Substitutions in a nanobody against a DUF4864 protein

A site that mixes greasy side chains with charged ones poses a chemical problem: a binder must cover the former without stranding the latter away from water. The target here, a DUF4864 domain-containing protein from Alphaproteobacteria, offered such a surface, on several strands and a glycine-rich loop. Nothing was tested at the bench; all structures and effects on binding were predicted by a model.

Target: MKHMFRWVAVGLLMGLCATTAGAQGDPAQATVKRVIQEQLSAFAQGDKTGAYSYAAPVIQQRFSNPDIFMQMVTSGYPALISPKIVDFKDYEIRGGRVEQDVMIIASDGSAWMAHYSLQQMEDGLWRISGCWLEKLPGGFV

Starting nanobody: QVQLQESGGGLVQPGGSLRLSCAASGSTSGIDFMGWYRQPPGKQREWVATILESGSLYYADSVKGRFAISRDNAKNTVYLQMNDLKPEDTAVYYCNALKRRTLSWGQGTQVTVSS

Co-folded model of the target and the binder:
């Protein structure tokens, strides 16, 4: 049971403290939510250049063009392709980093928790630096 | 943790209606969502409808406009109103719930649509 986790470099090390959730209208979380939603929309539309543009340099360095990136996503992260439900859950903000949990019902009906890591770039834009998919436990009775 | 009990399945003619119920018991606070899946004869389980904690409703395309999911929070019960039933709606219908990252499933209730 090996999930495709090769592009997650940072978020695993410092995923410790859930500080008190930010106030309503937290601008960093709102921006991160939009970035994730836009990348998911790009995946659903087959817009590989758009989807790739939301990836942080650490991801783009490992997957050198949009075609290679999309092959990795479609083979390793199929739950992110045209999900039935996307529901944003808890998040944590630390300086220029955000960890965002997103509950996903995939196109095949399976349930997942996506653990997104995002980093703020020097120009102020937020990019996705990692995503870990956790299949939610529970089988048929 | 959460125990789920479906009811309301049965035999119905095409064009008919049924209402499924799913009663949740046990530790029912903090449920993130409840929903319905179905398994047609000889096929894999497929998603039907979900209601989130927020009240947001989601439907599979094949049932949109014919099925309605609803919730009675006082009874911890979710309903699936199924209208204009078709032979392809024949399946075992399962209720599920997500709490604390763990899915719970009911035992299923048979719905058969046949003339």
């Amino acid at each position: 049971m090996k999930h495709m986790f090769r592009w997650v470099a940072v978020g695993l090390l410092m995923g410790l403290c859930a500080t008190t959730a930010g106030a309503q209208g937290d601008p960093a979380q709102a921006t991160v939510k939009r970035v994730i939603q836009e990348q998911l929309s790009a995946f659903a539309q087959g817009d590989k250049t758009g989807a790739y543009s939301y990836a942080a340099p650490v991801i783009q360095q490992r997957f050198s063009n949009p075609d290679i990136f999309m092959q990795m996503v479609t083979s390793g992260y199929p739950a992110l392709i045209s999900p039935k439900i996307v529901d944003f859950k808890d998040y944590e903000i630390r300086g220029g980093r955000v960890e965002q949990d997103v509950m996903i019902i995939a196109s095949d009906g399976s349930a997942w928790m996506a653990h997104y890591s995002l980093q703020q770039m020097e120009d102020g834009l937020w990019r996705i630096s990692g995503c870990w998919l956790e299949k939610l436990p529970g089988g048929f009775v | 943790q959460v125990q789920l009990q479906e009811s309301g399945g049965g035999l119905v003619q095409p064009g008919g209606s049924l209402r499924l119920s799913c009663a949740a018991s046990g530790s029912t606070s903090g449920i993130d969502f409840m929903g319905w899946y179905r398994q047609p004869p000889g096929k894999q389980r497929e998603w039907v409808a979900t209601i989130l904690e927020s009240g947001s409703l989601y439907y599979a395309d094949s049932v949109k406009g014919r099925f309605a999911i609803s919730r009675d929070n006082a009874k911890n019960t979710v309903y699936l109103q199924m209208n204009d039933l078709k032979p392809e709606d024949t399946a075992v219908y399962y209720c599920n719930a997500l709490k604390r990252r763990t899915l719970s499933w009911g035992q299923g209730t048979q719905v058969t649509v046949s003339s």

Numbering is sequential along each chain, not by an antibody scheme. Each round made substitutions in the template, the best nanobody so far.

The first round combined Y58H in CDR2, where tyrosine lay against target Ile85, with T102V in CDR3, where threonine grazed target Pro137. The binder bearing both was predicted to outperform the starting design by far, and became the template. The new residues kept the same partners, so the contacts did not explain the gain.

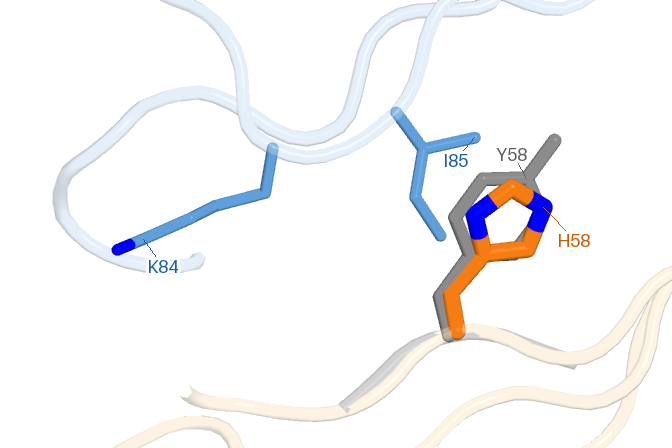
Y58H beside target Lys84 and Ile85, with the old side chain gray, the new one orange and the target blue. Throughout, dashed lines are the polar contacts of just the one model drawn; the discussion ignores those that don't recur across predictions.

Next came T50L and L103N. The binder's Thr50 touched target Ile85, while its Leu103 met target Gly138 and formed a backbone hydrogen bond with Pro137. In silico, affinity declined sharply. No reliable binding mode emerged; leucine may have crowded position 50, or asparagine covered the loop poorly.

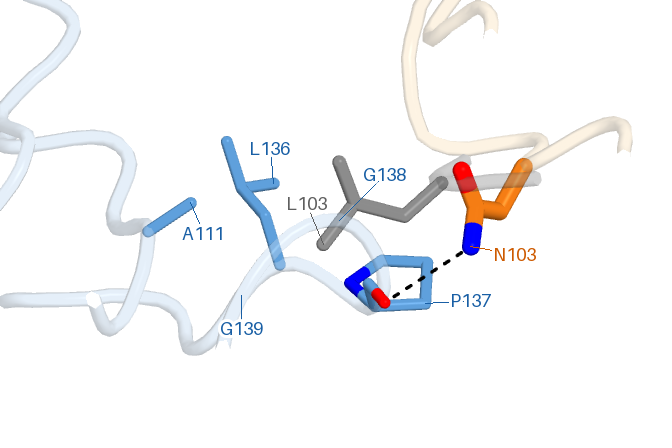
L103N near target Leu136, Pro137 and Gly138.

L52K replaced a leucine resting on target Ile85 and Asp87, and R101K an arginine that formed salt bridges with target Asp101 and Glu134. Together they greatly lowered predicted affinity. The model could not place this variant with confidence. Lysine preserves arginine's charge but lacks its broad guanidinium group, which may have mattered.

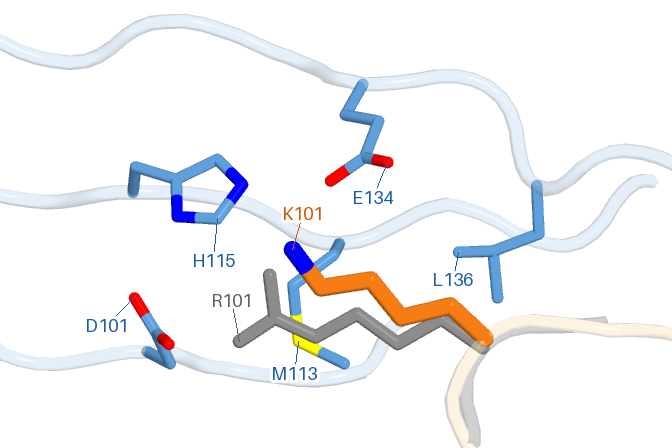
R101K overlaid on the template's pose, near target Asp101, Met113 and Glu134.

D32S, in CDR1, removed a salt bridge to target Lys89, while R101W removed those to target Asp101 and Glu134. Predicted recognition was poorer than in the template. Serine only brushed the target, but tryptophan lay against its Lys89, Met113 and Leu136, perhaps partly compensating for the lost charge pairs.

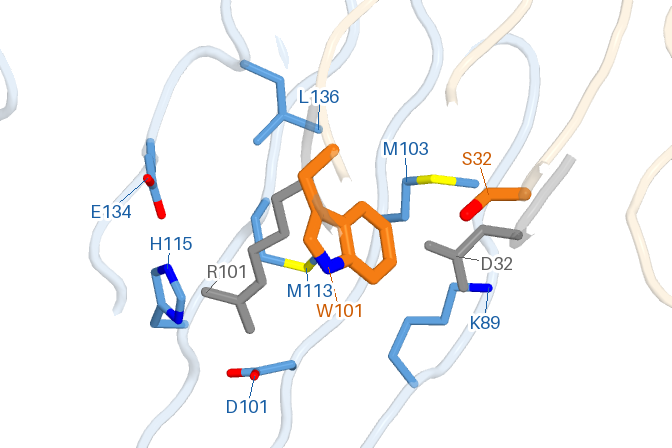
R101W and D32S among target Lys89, Asp101, Met113 and Glu134.

L98I reshaped a CDR3 side chain that touched target Leu136. Scoring placed its predicted binding above the template, and it was carried forward. Isoleucine contacted target Met103, as did the binder's Asp32, while the binder's Phe33 gained target Ile85 and Asp87. Branching nearer the backbone apparently helped the neighboring CDR1 settle.

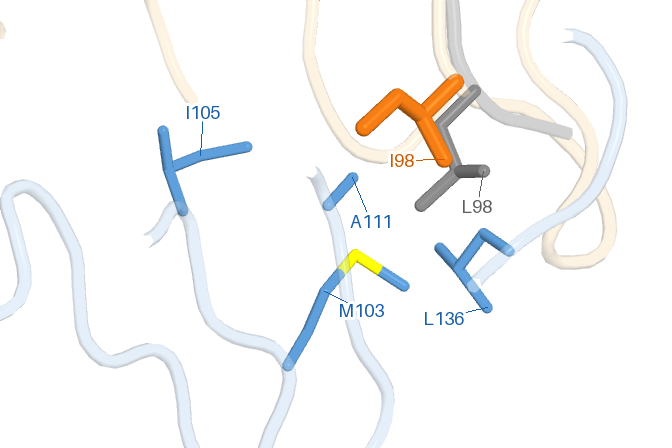
L98I among target Met103, Ile105, Ala111 and Leu136.

L52W and L103P replaced two leucines, one on target Ile85 and Asp87, the other along target Ala111 and the loop around Pro137. The probable result was severe impairment. No dependable complex was found. Tryptophan may have been too bulky, and proline has no backbone NH to donate a hydrogen bond.

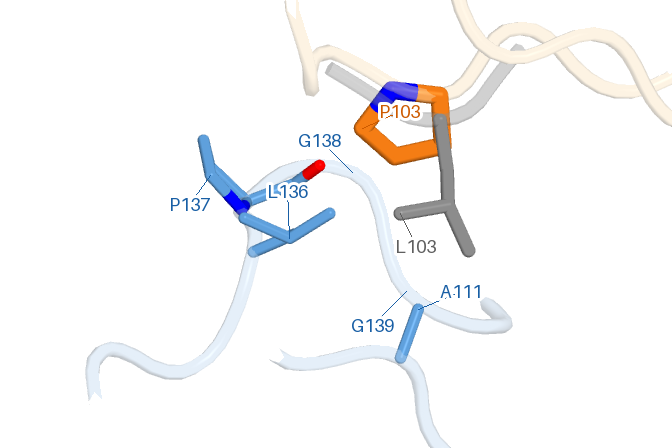
L103P overlaid on the template's pose, near target Leu136, Pro137 and Gly138.

F33M was paired with L52F. Both original residues touched target Ile85 and Asp87, and the phenylalanine also covered target Met103 and Ile105. This binder was predicted to underperform the template badly. Its placement was uncertain, suggesting that moving the ring to a neighboring position did not preserve the fit.

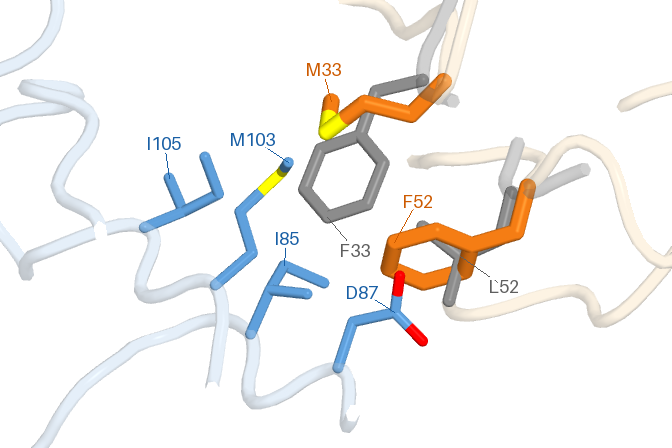
F33M and L52F over target Ile85, Asp87, Met103 and Ile105.

R101Q and L103Y changed the arginine paired with target Glu134 and the leucine lying along the target's loop. Computed affinity fell steeply, and the model settled on no trustworthy arrangement. Loss of charge, added bulk or both could have been responsible.

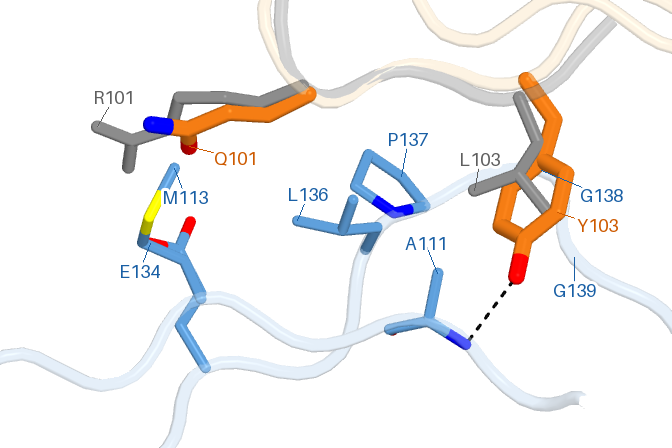
L103Y and R101Q near target Met113, Glu134, Leu136 and Pro137.

D32S returned with R101N, altering the partners of target Lys89 and Glu134. The pair lowered predicted affinity drastically. No credible docking remained, plausibly because these short, neutral residues supplied neither the salt bridges nor the broad surface tryptophan had offered at 101.

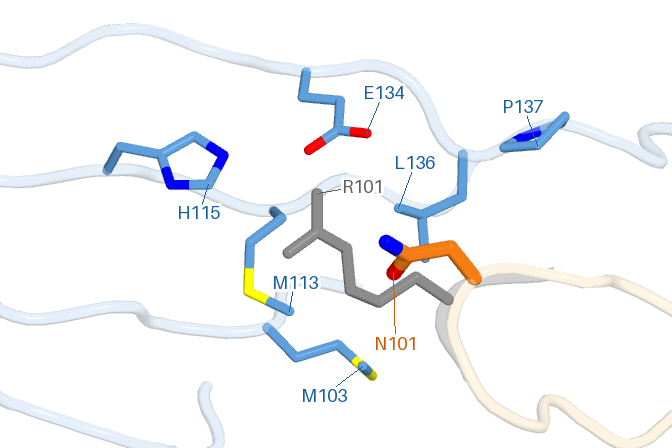
R101N overlaid on the template's pose, near target Met113, Glu134 and Leu136.

D32W replaced the aspartate contacting target Lys89 and Met103, and V102F the valine skimming target Pro137. Modelled recognition was far poorer. Both rings found contacts, but the nanobody shifted: its Phe33 left target Ile85 and Asp87, and its Tyr37 lost a hydrogen bond to the backbone of target Gly109. The extra bulk seemed to displace existing interactions.

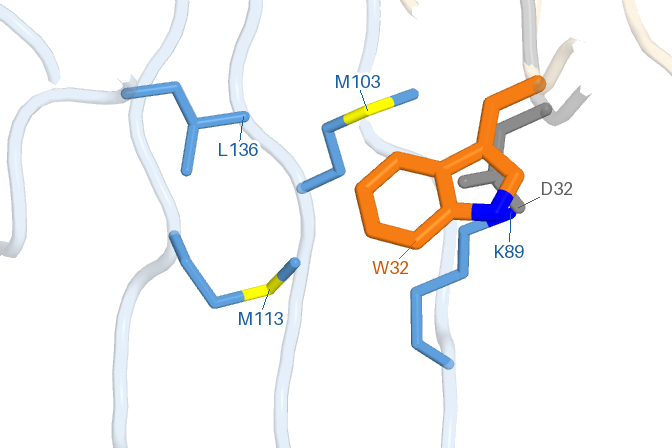
D32W beside target Lys89, Met103 and Met113.

D32Q alone exchanged the partner of target Lys89 for a longer, neutral amide. Its predicted binding ranked far below the template's, with no well-defined complex. This isolated change suggested that the aspartate's charge, its short reach or both were important.

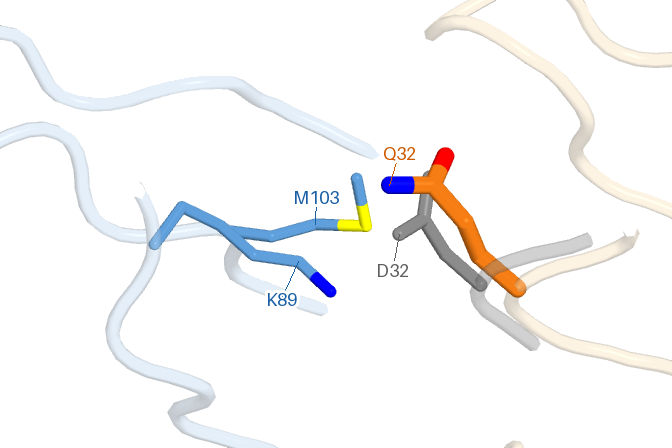
D32Q beside target Lys89 and Met103.

F33L removed the ring spanning target Ile85, Asp87, Met103 and Ile105. The prediction was a large impairment. Leucine retained only target Met103 and Ile105, so hydrophobicity without the ring's breadth was apparently insufficient.

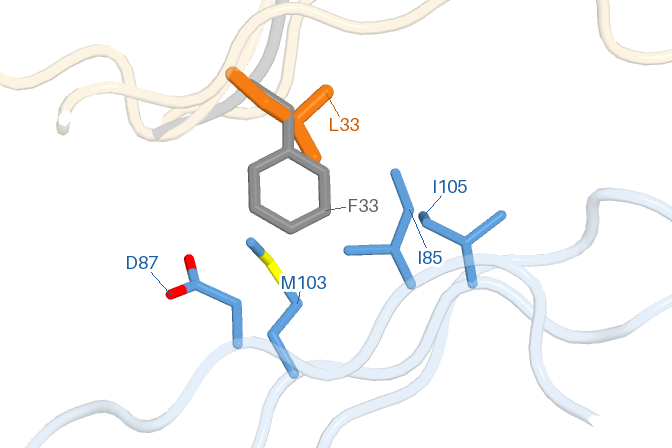
F33L over target Ile85, Asp87, Met103 and Ile105.

I98W and R101F put aromatics in place of the isoleucine on target Met103 and the arginine on target Met113, Leu136 and Glu134. The resulting binder was predicted to trail the template by far. It could not be positioned reliably, perhaps owing to crowding and the missing salt bridge.

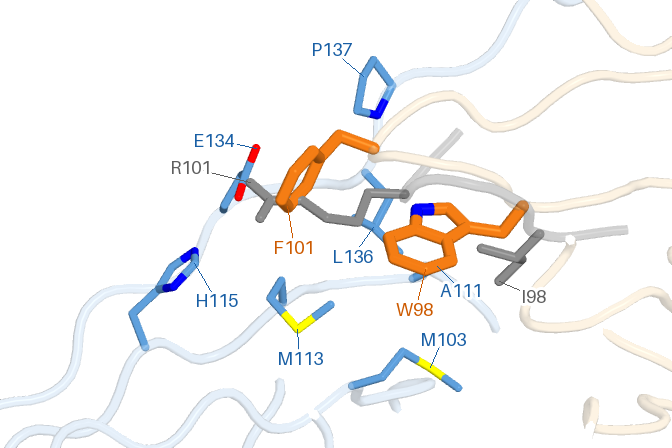
R101F and I98W near target Met103, Met113, Glu134 and Leu136.

R101Y tested that arginine alone, again removing its pairing with target Glu134. In silico, affinity dropped heavily, and no convincing binding mode appeared. A ring and hydroxyl seemed a poor replacement for a flexible cation beside the target's acids.

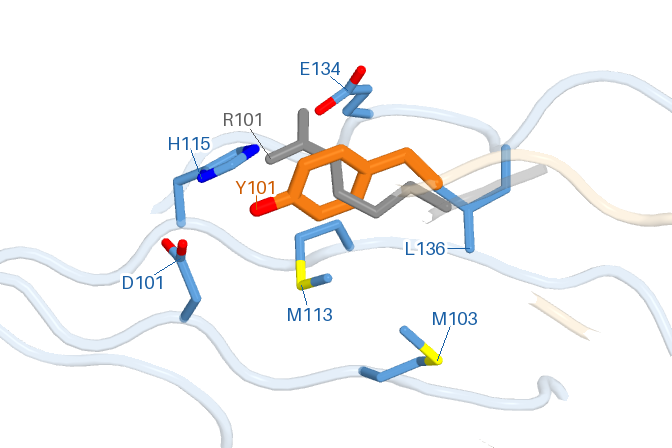
R101Y near target Asp101, Met113 and Glu134.

I98T made the contact with target Met103 smaller and more polar, while R101K kept a positive partner for target Glu134. These substitutions cut predicted affinity severely. Lysine preserved the salt bridge, but threonine scarcely reached the target, and the binder's Phe33 lost target Ile85 and Asp87. Charge pairing alone apparently could not sustain the fit.

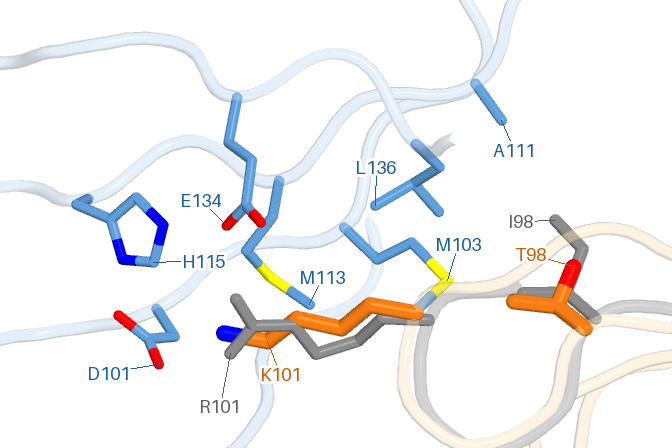
R101K and I98T near target Met103, Met113, Glu134 and Leu136.

K99R changed a lysine with no lasting target contact, and L103Q the leucine on target Ala111, Leu136 and Gly138. Predicted recognition improved, and this variant became the template. The binder's Arg99 made no persistent contact either. Glutamine kept the main-chain bond to target Pro137 and added a hydrogen bond to the backbone of target Leu136. That offered a plausible explanation, though neither substitution was tested alone.

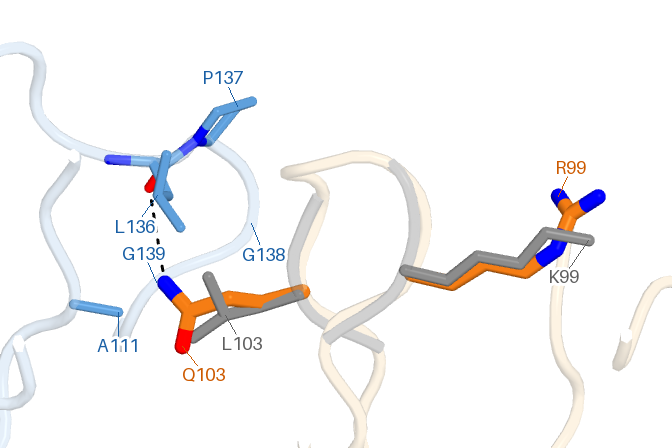
L103Q and K99R, with target Ala111, Leu136, Pro137 and Gly138.

H58N replaced the histidine on target Ile85, and Q103H the glutamine bonded to the target's loop. Scoring put predicted binding far below the template. The complex was left uncertain; asparagine may have offered too little surface, or histidine lacked glutamine's flexible reach.

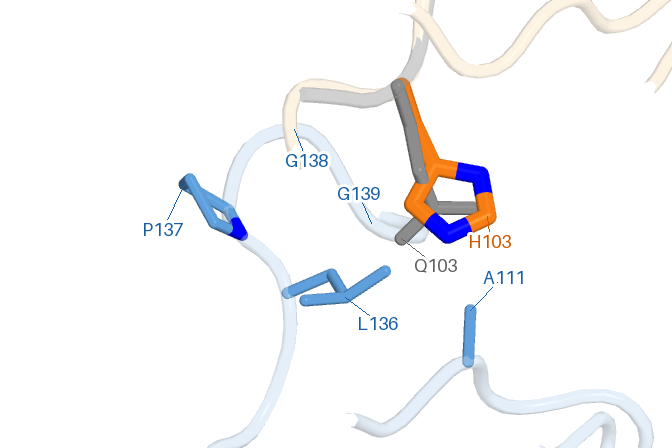
Q103H overlaid on the template's pose, near target Leu136, Pro137 and Gly138.

L52I altered the leucine on target Ile85 and Asp87, while I98L reverted the isoleucine on target Met103 and Leu136. The probable effect was impairment. The binder's Glu53 gained a salt bridge with target Lys89, but its Ile52 lost target Ile85. The CDR1 contacts gained with L98I also vanished, again suggesting that branching mattered.

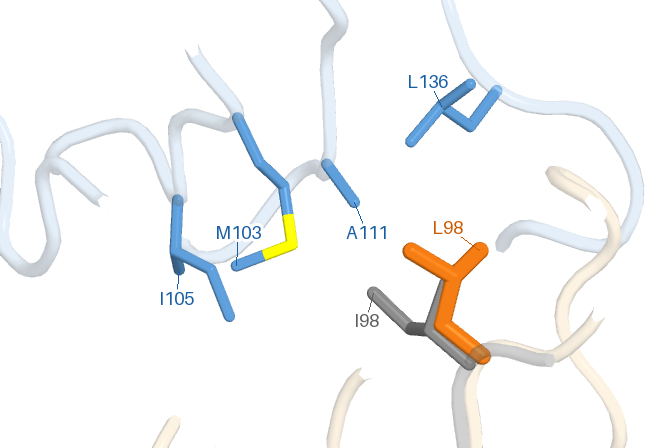
I98L among target Met103, Ile105, Ala111 and Leu136.

The best design overall carried Y58H, L98I, K99R, T102V and L103Q. It had a confidently modelled interface and was predicted to bind far better than the starting nanobody.

Final nanobody: QVQLQESGGGLVQPGGSLRLSCAASGSTSGIDFMGWYRQPPGKQREWVATILESGSLHYADSVKGRFAISRDNAKNTVYLQMNDLKPEDTAVYYCNAIRRRVQSWGQGTQVTVSS

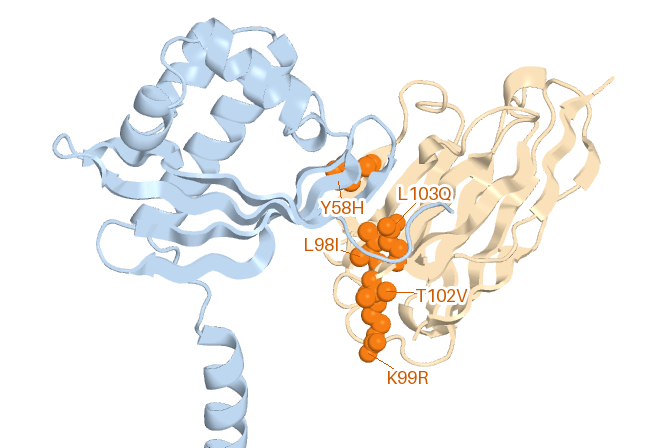
The final complex, with the target pale blue, the binder pale orange and the substituted side chains as orange spheres.

The predictions favored close-fitting cover over the target's Ile85, Met103 and Ile105: phenylalanine at binder position 33, isoleucine at 98, and Thr50, Leu52 and His58 alongside. They favored the binder's Asp32 opposite target Lys89, and its Arg101 by target Asp101 and Glu134. Along the target's loop, they preferred the design with Val102 and a Gln103 able to hydrogen-bond to the backbone. The binder's framework residues Tyr37, Arg45, Trp47 and Trp105 completed the interface but were never varied.

The changes to avoid, by these predictions, were neutralizing binder positions 32 or 101 and removing the ring at 33. Variants with large aromatics at 52, 98, 102 or 103 also fared poorly, although each carried a second substitution that may have shared the blame.